Substitutions in an antibody Fv modelled against the RNA-binding protein KhpA

The target, KhpA, has this sequence: MSRYFDTVNFLVENLVEDKSSFHLESNEKGKSIFIKIIVDETNMGKLIGKNGRIITSIRTLISSIAKKENKIVKIEIKKAG

The starting Fv has these heavy-chain and light-chain variable domains: VH: EVQLQQSGAELVKPGASVKLSCTASGFIFTKLIMHWVKQRPEKGLEWIGRIVVRNGDTKYDPKFQDKATITADTSSNTAYLQLSSLTSEDTAVYYCAGKALFERPYWGQGTTLTVSS VL: DIQMTQSPASLSASVGETVTITCRASGNIFKVLAWYQQKQGKSPQLLVYNAKELADGVPSRFSGSGSGTQYSLKINSLQPEDFGSYYCQHDLEPPYTFGGGTKLEIK

Co-folded model of the target and the binder:
Amino acid sequence: MSRYFDTVNFLVENLVEDKSSFHLESNEKGKSIFIKIIVDETNMGKLIGKNGRIITSIRTLISSIAKKENKIVKIEIKKAG
Amino acid sequence: EVQLQQSGAELVKPGASVKLSCTASGFIFTKLIMHWVKQRPEKGLEWIGRIVVRNGDTKYDPKFQDKATITADTSSNTAYLQLSSLTSEDTAVYYCAGKALFERPYWGQGTTLTVSS
Amino acid sequence: DIQMTQSPASLSASVGETVTITCRASGNIFKVLAWYQQKQGKSPQLLVYNAKELADGVPSRFSGSGSGTQYSLKINSLQPEDFGSYYCQHDLEPPYTFGGGTKLEIK
Repeated sequence: MSRYFDTVNFLVENLVEDKSSFHLESNEKGKSIFIKIIVDETNMGKLIGKNGRIITSIRTLISSIAKKENKIVKIEIKKAG
Repeated sequence: EVQLQQSGAELVKPGASVKLSCTASGFIFTKLIMHWVKQRPEKGLEWIGRIVVRNGDTKYDPKFQDKATITADTSSNTAYLQLSSLTSEDTAVYYCAGKALFERPYWGQGTTLTVSS
Repeated sequence: DIQMTQSPASLSASVGETVTITCRASGNIFKVLAWYQQKQGKSPQLLVYNAKELADGVPSRFSGSGSGTQYSLKINSLQPEDFGSYYCQHDLEPPYTFGGGTKLEIK
């Protein structure tokens, strides 16, 4: 798994109730990396944060790391269904 | 077979309390988040609250905070909705709906509650 | 708390027509929105989750869209089995409120 995946996994793991309440998937296409965070409804608000502040912070941090390696990382939070 | 089986119809008098049940089969019960939903005749769906079965955590719509109590019993794989101080406004069909992380939500068949003097 | 405003409240259409139902959230729900179908006498059934993803077994004539505070459910080539009531619901954070519903009647 990419370092971006591992970093997102670490951040999410420490923001949610437990490891069984989320799942990460990733896909790479060229220099673009797509990370999907699948969570239940109890964690959705925690990961998005007030006015989207948590997810925006995660995206900003990962984008800074990715820029050093000429990669683009796109992160989505979704409910499984 | 995965299903949520709800208790039968209830006819109760104003001022009483009632406890509706929702029994899960084919699930790992402790992985469920169990929701309760009210639907009055010719009205829409209203979310009452939910319980996270594994730790007992509950959240309610403020409208139901003093009306509803949601519990779960892992030994019987059953969630409960208790409604207190019943009035005619509590006459409705009550649904349970269960959701695990990787599953679509499953709905019970509904329980009709009639509050009549 | 986020309130969902759903329109229209009722809708009549002929088989084969295309209809659109809308929901507006009182605040940003970040595409954390589901659509349910409820046929008379039955429990609600999930049609769409995450604003645009079809639940398993849902025909492709259904589609969801939207972002921010505005969302839509579109039904192309309406079939007789599509009549009933439709509800949106956000799943962002409690209370997970429903829209007021749309009763779809086939002419």

The site takes in target helix residues from E41 to I48, strand residues including F22, H23, I38 and V39, loops around D18 and N51, and the C-terminal stretch from K78 to G81. The heavy chain covers the strands and D40 to T42, the light chain covers M44 to G52, and both reach E41 and the C-terminus. Numbering is sequential along each chain.

Every structure and binding outcome here is computed, and none comes from an assay. Each candidate is compared with its parent, the best design up to that point.

1. The first candidate combines heavy-chain N55D with light-chain F30L. N55 hydrogen-bonds to target E17, and F30 rests against target I48, N51 and G52. The predicted direction for binding is sharply downward. The complex cannot be placed reliably, so there are no new contacts to read. An aspartate might repel E17, and leucine offers less surface than a phenyl ring, but the two effects cannot be separated.

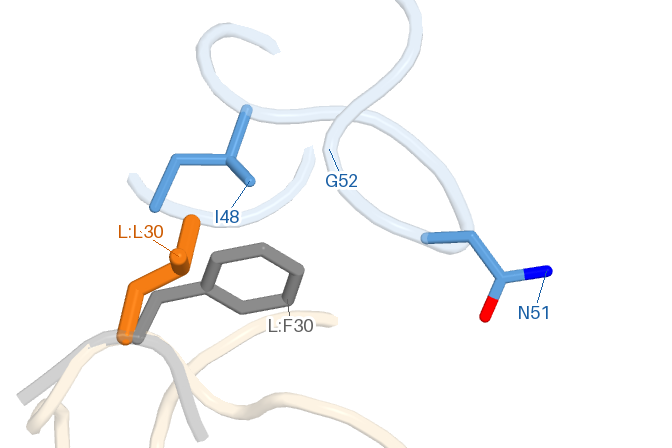
Light-chain F30L beside target I48, N51 and G52, with the old side chain in gray, the new one in orange and target residues in blue. Each close-up shows one of several predicted models, with close polar atoms joined by dashes; only those that persist from model to model count as bonds in the text.

2. Heavy-chain R54F is paired with light-chain F30R. R54 forms a salt bridge with target D18, while F30 covers the patch around target I48. With both engineered in, the target is expected to find the Fv a far looser partner. Again no dependable binding mode emerges. Phenylalanine cannot pair with a carboxylate, and arginine brings charge to a partly nonpolar patch, so either could be responsible.

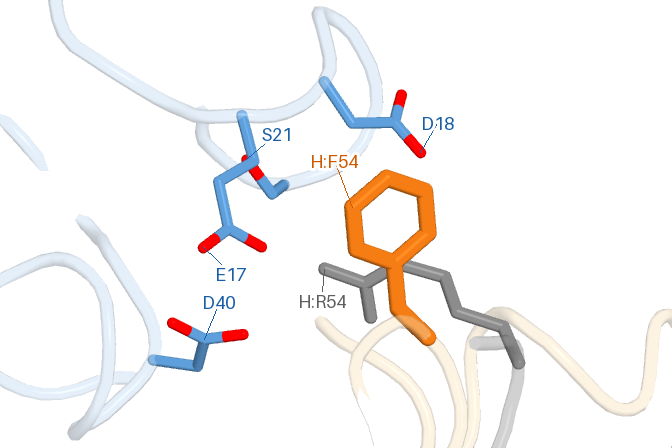
Heavy-chain R54F with target E17, D18, S21 and D40.

3. Heavy-chain K99R alters a CDR-H3 lysine that lies along target K79 and hydrogen-bonds to the backbone of target A80. This variant's predicted binding is much weaker than the parent's. Its placement is too uncertain to interpret. Since the charge is conserved, I suspect the broader guanidinium group fits poorly where the lysine amine sat.

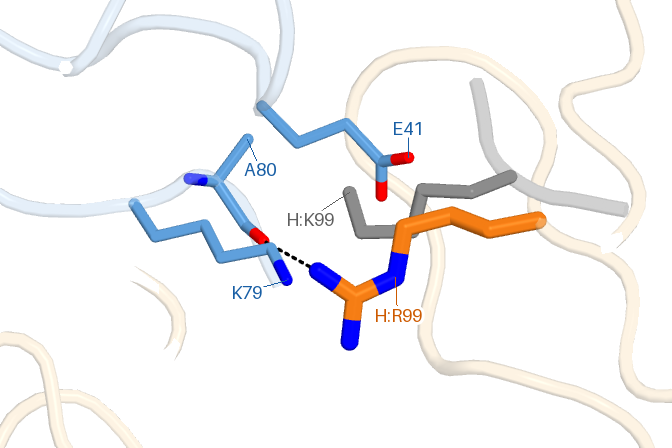
Heavy-chain K99R with target E41, K79 and A80.

4. Heavy-chain R104W replaces an arginine that only grazes target G81. Modelled binding moves downward. The tryptophan does settle against G81, but heavy-chain K99 loses its hydrogen bond to target A80 and sits near the like charge of target K79, and light-chain Y49 loses touch with A80. The ring probably buys its contact by disturbing the way the C-terminus is held.

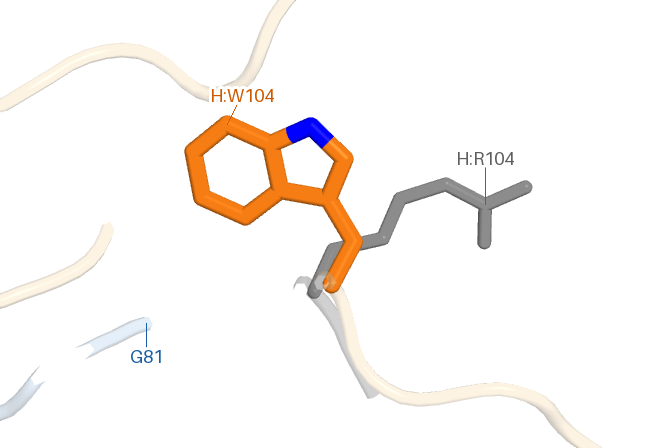
Heavy-chain R104W with target G81.

5. Light-chain K52E and E53D change neighbors in CDR-L2. K52 has no persistent contact with the target, whereas E53 lies against target K78 and forms a salt bridge with it. With these in place, the target should find a tighter partner, by prediction, and the candidate becomes the parent. D53 keeps the salt bridge on a shorter side chain, E52 still makes no lasting contact, and light-chain Y49 now meets target K79. A more negative loop plausibly suits these two target lysines, though neither substitution is tested alone.

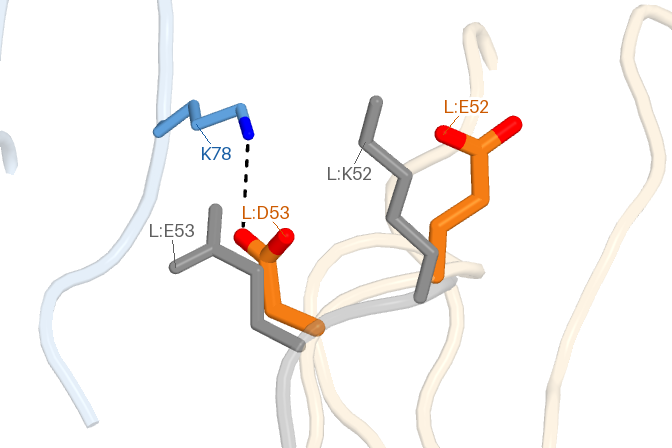
Light-chain K52E and E53D with target K78.

6. Light-chain Y49L changes a framework tyrosine that contacts target K79, A80 and G81. Here the computed binding is stronger than the parent's, and L49 is carried forward with E52 and D53. Leucine keeps K79 and A80 but releases G81, which now rests against heavy-chain R104. Light-chain D91 also comes up against target E41, despite their like charges. The smaller side chain may let the C-terminus seat more comfortably between the two chains.

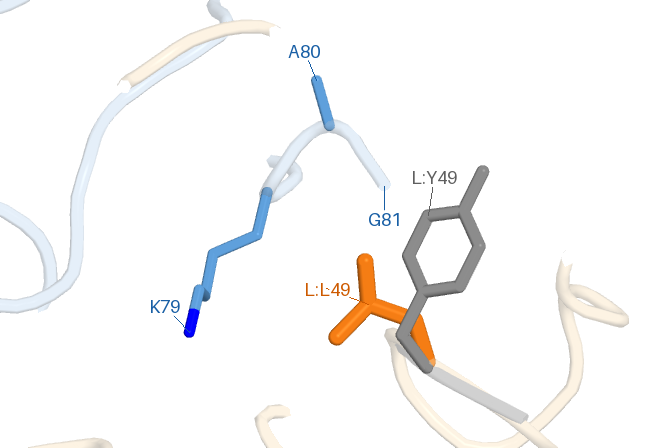
Light-chain Y49L with target K79, A80 and G81.

7. Heavy-chain F102Q comes with light-chain L92I. F102 lies on target H23 and I38, while L92 touches target I48 and makes a backbone-to-backbone hydrogen bond with target G45. The predicted trend in binding is steeply downward. Q102 contacts target A80 instead of the strands, and heavy-chain L101 loses I38. I92 still reaches I48 but lacks the hydrogen bond. Losing aromatic cover and adding a branch next to the backbone could each be costly.

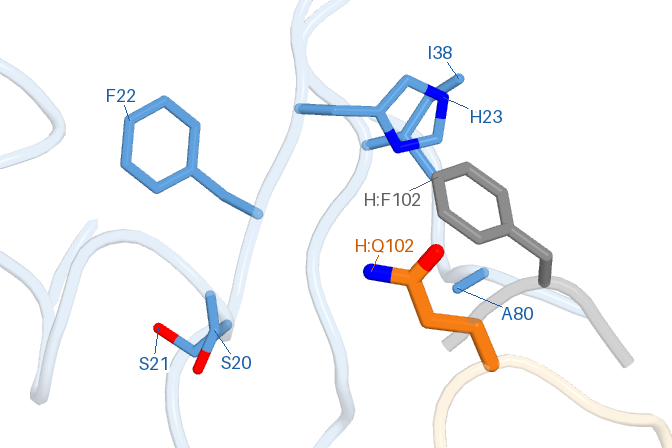
Heavy-chain F102Q with target S20, S21, F22, H23, I38 and A80.

8. Heavy-chain R54S and light-chain L49F replace, respectively, the salt-bridge partner of target D18 and the leucine against target K79 and A80. An Fv carrying both is modelled as a looser partner for the target. S54 makes no stable contact, and F49 takes G81 back from heavy-chain R104, much as the tyrosine held it. The missing ion pair and the return of a ring are both reasonable explanations.

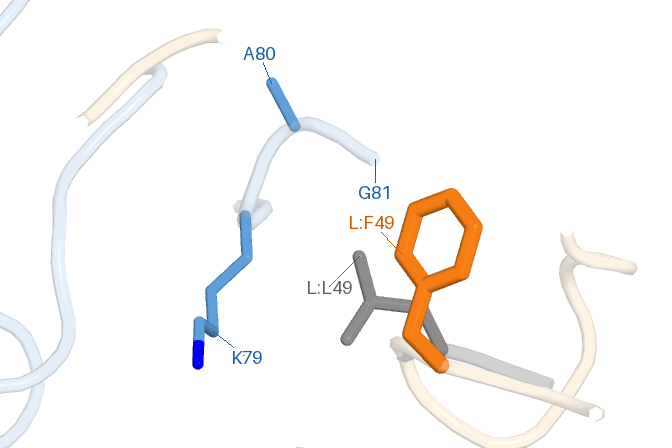
Light-chain L49F with target K79, A80 and G81.

9. Heavy-chain K99R is now combined with light-chain L49Y, which restores the original tyrosine. In the parent, K99 hydrogen-bonds to the backbone of target A80, and L49 touches target K79 and A80. Predicted binding for this variant falls far below the parent's. R99 keeps the hydrogen bond but sits close to the positive K79, Y49 touches only G81, and heavy-chain L101 loses target F22 and I38. Each substitution goes in a direction already disfavored on its own, so both probably contribute.

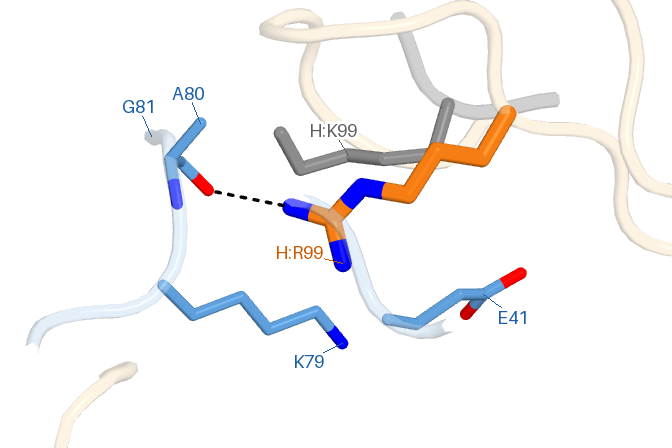
Heavy-chain K99R with target E41, K79, A80 and G81.

10. Heavy-chain L101K accompanies light-chain F30Q. L101 nestles among target S21, F22, I38, V39 and D40, and F30 covers target I48, N51 and G52. Computed binding drops steeply. The Fv shifts on the target, with K101 hydrogen-bonding to S20 and touching D40, and Q30 hydrogen-bonding to R59. The salt bridge from heavy-chain R54 to target D18 disappears. The new polar contacts apparently do not make up for giving up two hydrophobic side chains.

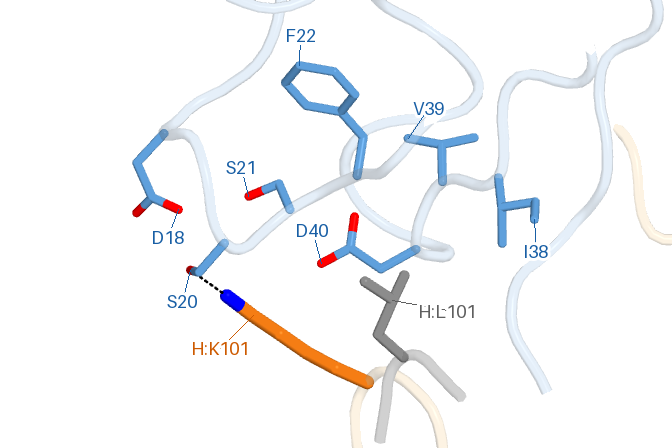
Heavy-chain L101K with target D18, S20, S21, F22, I38, V39 and D40.

11. Heavy-chain I33F is joined by light-chain L49I. I33 sits against target D40, E41 and T42, and L49 against target K79 and A80. If both are introduced, the target is predicted to hold the Fv far more loosely. F33 touches the same residues as before, and I49 trades A80 for G81. Heavy-chain R50 gains a salt bridge to E41, but heavy-chain H35 no longer lies snugly against that glutamate, and heavy-chain L101 loses target F22 and I38. The ring may wedge the surfaces apart, although the altered branching at light-chain 49 could matter too.

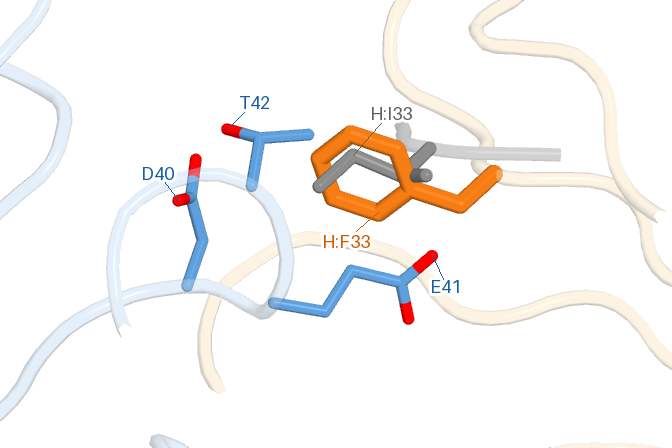
Heavy-chain I33F with target D40, E41 and T42.

12. Heavy-chain I33M and R50H change the isoleucine over target D40 to T42 and an arginine that just brushes T42. This variant's expected binding is much weaker than the parent's. M33 keeps E41 and T42 but not D40, and H50 makes no consistent contact. Heavy-chain H35 loses its close fit to E41, and the bridge from heavy-chain R54 to target D18 breaks. A longer, flexible side chain at 33, or less positive charge near this acidic stretch, might explain it.

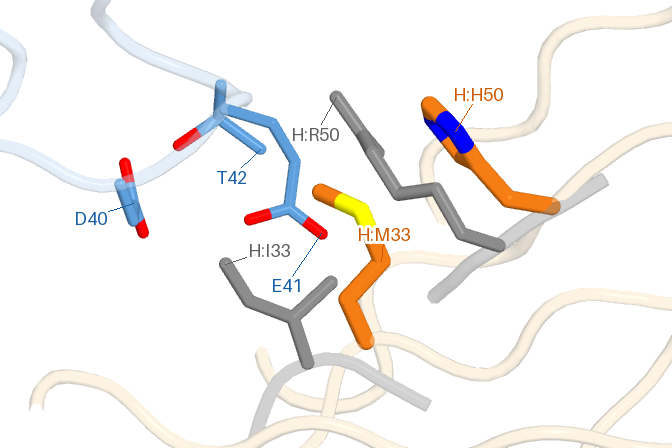
Heavy-chain I33M and R50H with target D40, E41 and T42.

13. Heavy-chain I33Y is made alone, at the same position over target D40, E41 and T42. The predicted direction of binding is downward. Tyrosine keeps those contacts and adds a hydrogen bond to D40. However, heavy-chain H35 loses its snug fit to E41, heavy-chain R54 loses target D18, and heavy-chain L101 loses target F22. The H35 loss accompanies every replacement of I33, suggesting that compact isoleucine lets its neighbors seat properly.

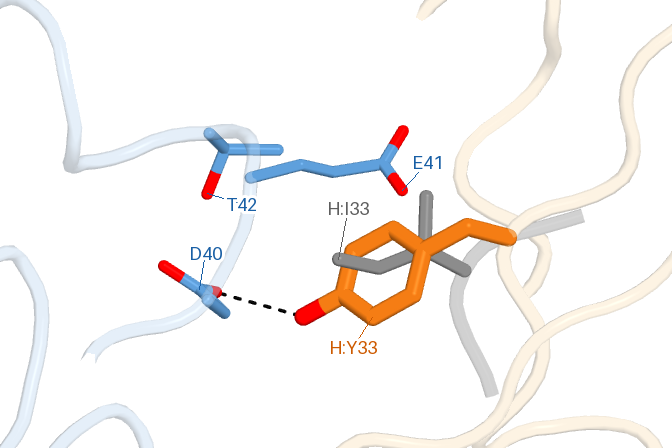
Heavy-chain I33Y with target D40, E41 and T42.

14. Heavy-chain F102N is paired with light-chain L92Y. F102 covers target H23 and I38, and L92 engages target I48 and the backbone of target G45. With this pair, the target should meet a looser partner, according to the prediction. N102 hydrogen-bonds to H23 but leaves I38. Y92 preserves the leucine's interactions, lies against G45 and adds a hydrogen bond to the backbone of target G49. Since the tyrosine looks well accommodated, I lean toward the lost phenyl ring as the cause, though no candidate isolates it.

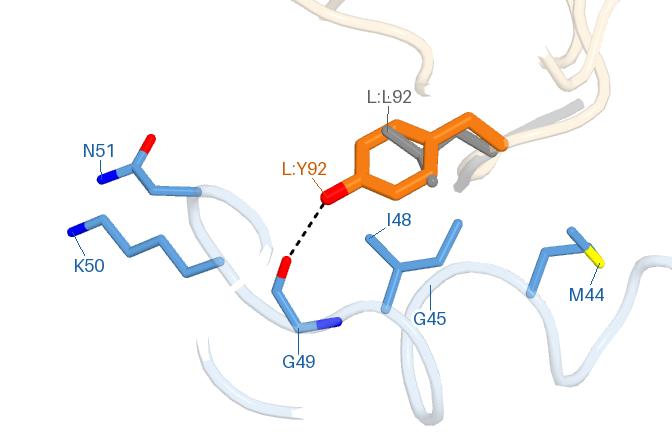
Light-chain L92Y with target M44, G45, I48, G49, K50 and N51.

15. Heavy-chain L101K is combined with light-chain F30L, replacing the leucine among target S21, F22 and I38 to D40, and the ring over target I48, N51 and G52. Modelled binding for this variant is far weaker than the parent's. The Fv shifts again, K101 reaches target S20 and D40, and L30 retains only I48. The similar result with either glutamine or leucine at light-chain 30 hints that lysine is ill-suited to the nonpolar patch, but both candidates also lack F30.

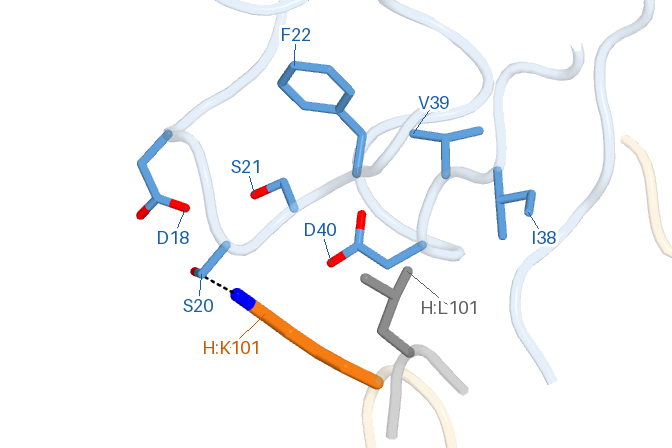
Heavy-chain L101K with target D18, S20, S21, F22, I38, V39 and D40.

The best design overall is candidate 6, which carries light-chain Y49L, K52E and E53D on an unchanged heavy chain. Its interface is modelled with confidence, and its predicted binding is far stronger than that of the starting Fv.

Its sequence is: VH: EVQLQQSGAELVKPGASVKLSCTASGFIFTKLIMHWVKQRPEKGLEWIGRIVVRNGDTKYDPKFQDKATITADTSSNTAYLQLSSLTSEDTAVYYCAGKALFERPYWGQGTTLTVSS VL: DIQMTQSPASLSASVGETVTITCRASGNIFKVLAWYQQKQGKSPQLLVLNAEDLADGVPSRFSGSGSGTQYSLKINSLQPEDFGSYYCQHDLEPPYTFGGGTKLEIK

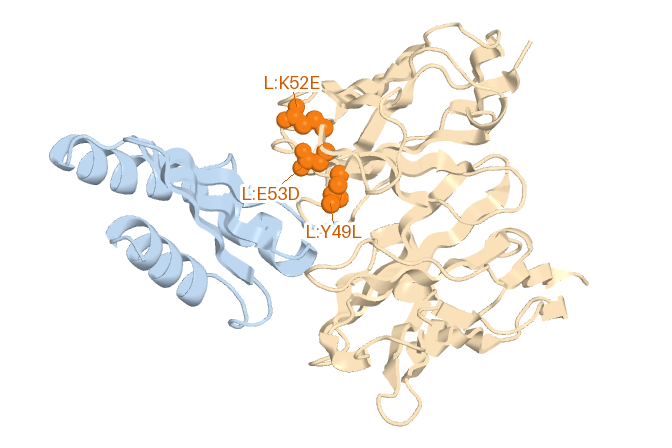
The whole final complex, with the target in pale blue, the binder in pale orange and the side chains that differ from the start as orange spheres.

Around KhpA's C-terminus, the predictions favor acidic partners for the lysines and modest bulk nearby. Light-chain D53, with E52 beside it, pairs with target K78, and light-chain D91 pairs with target K79. Leucine is preferred to tyrosine at light-chain 49, lysine to arginine at heavy-chain 99, and arginine to tryptophan at heavy-chain 104.

Elsewhere they favor keeping the starting contacts. Compact heavy-chain I33 sits over target D40 to T42, with heavy-chain H35 and light-chain Y96 hydrogen-bonding to target E41. Hydrophobic heavy-chain L101 and F102 cover the strands, light-chain F30 and L92 meet target I48, and heavy-chain R54 pairs with target D18, although these five positions are only ever changed alongside another. The changes to avoid, on these predictions, are polar side chains on the nonpolar patches and larger ones that gain a local contact while unseating their neighbors.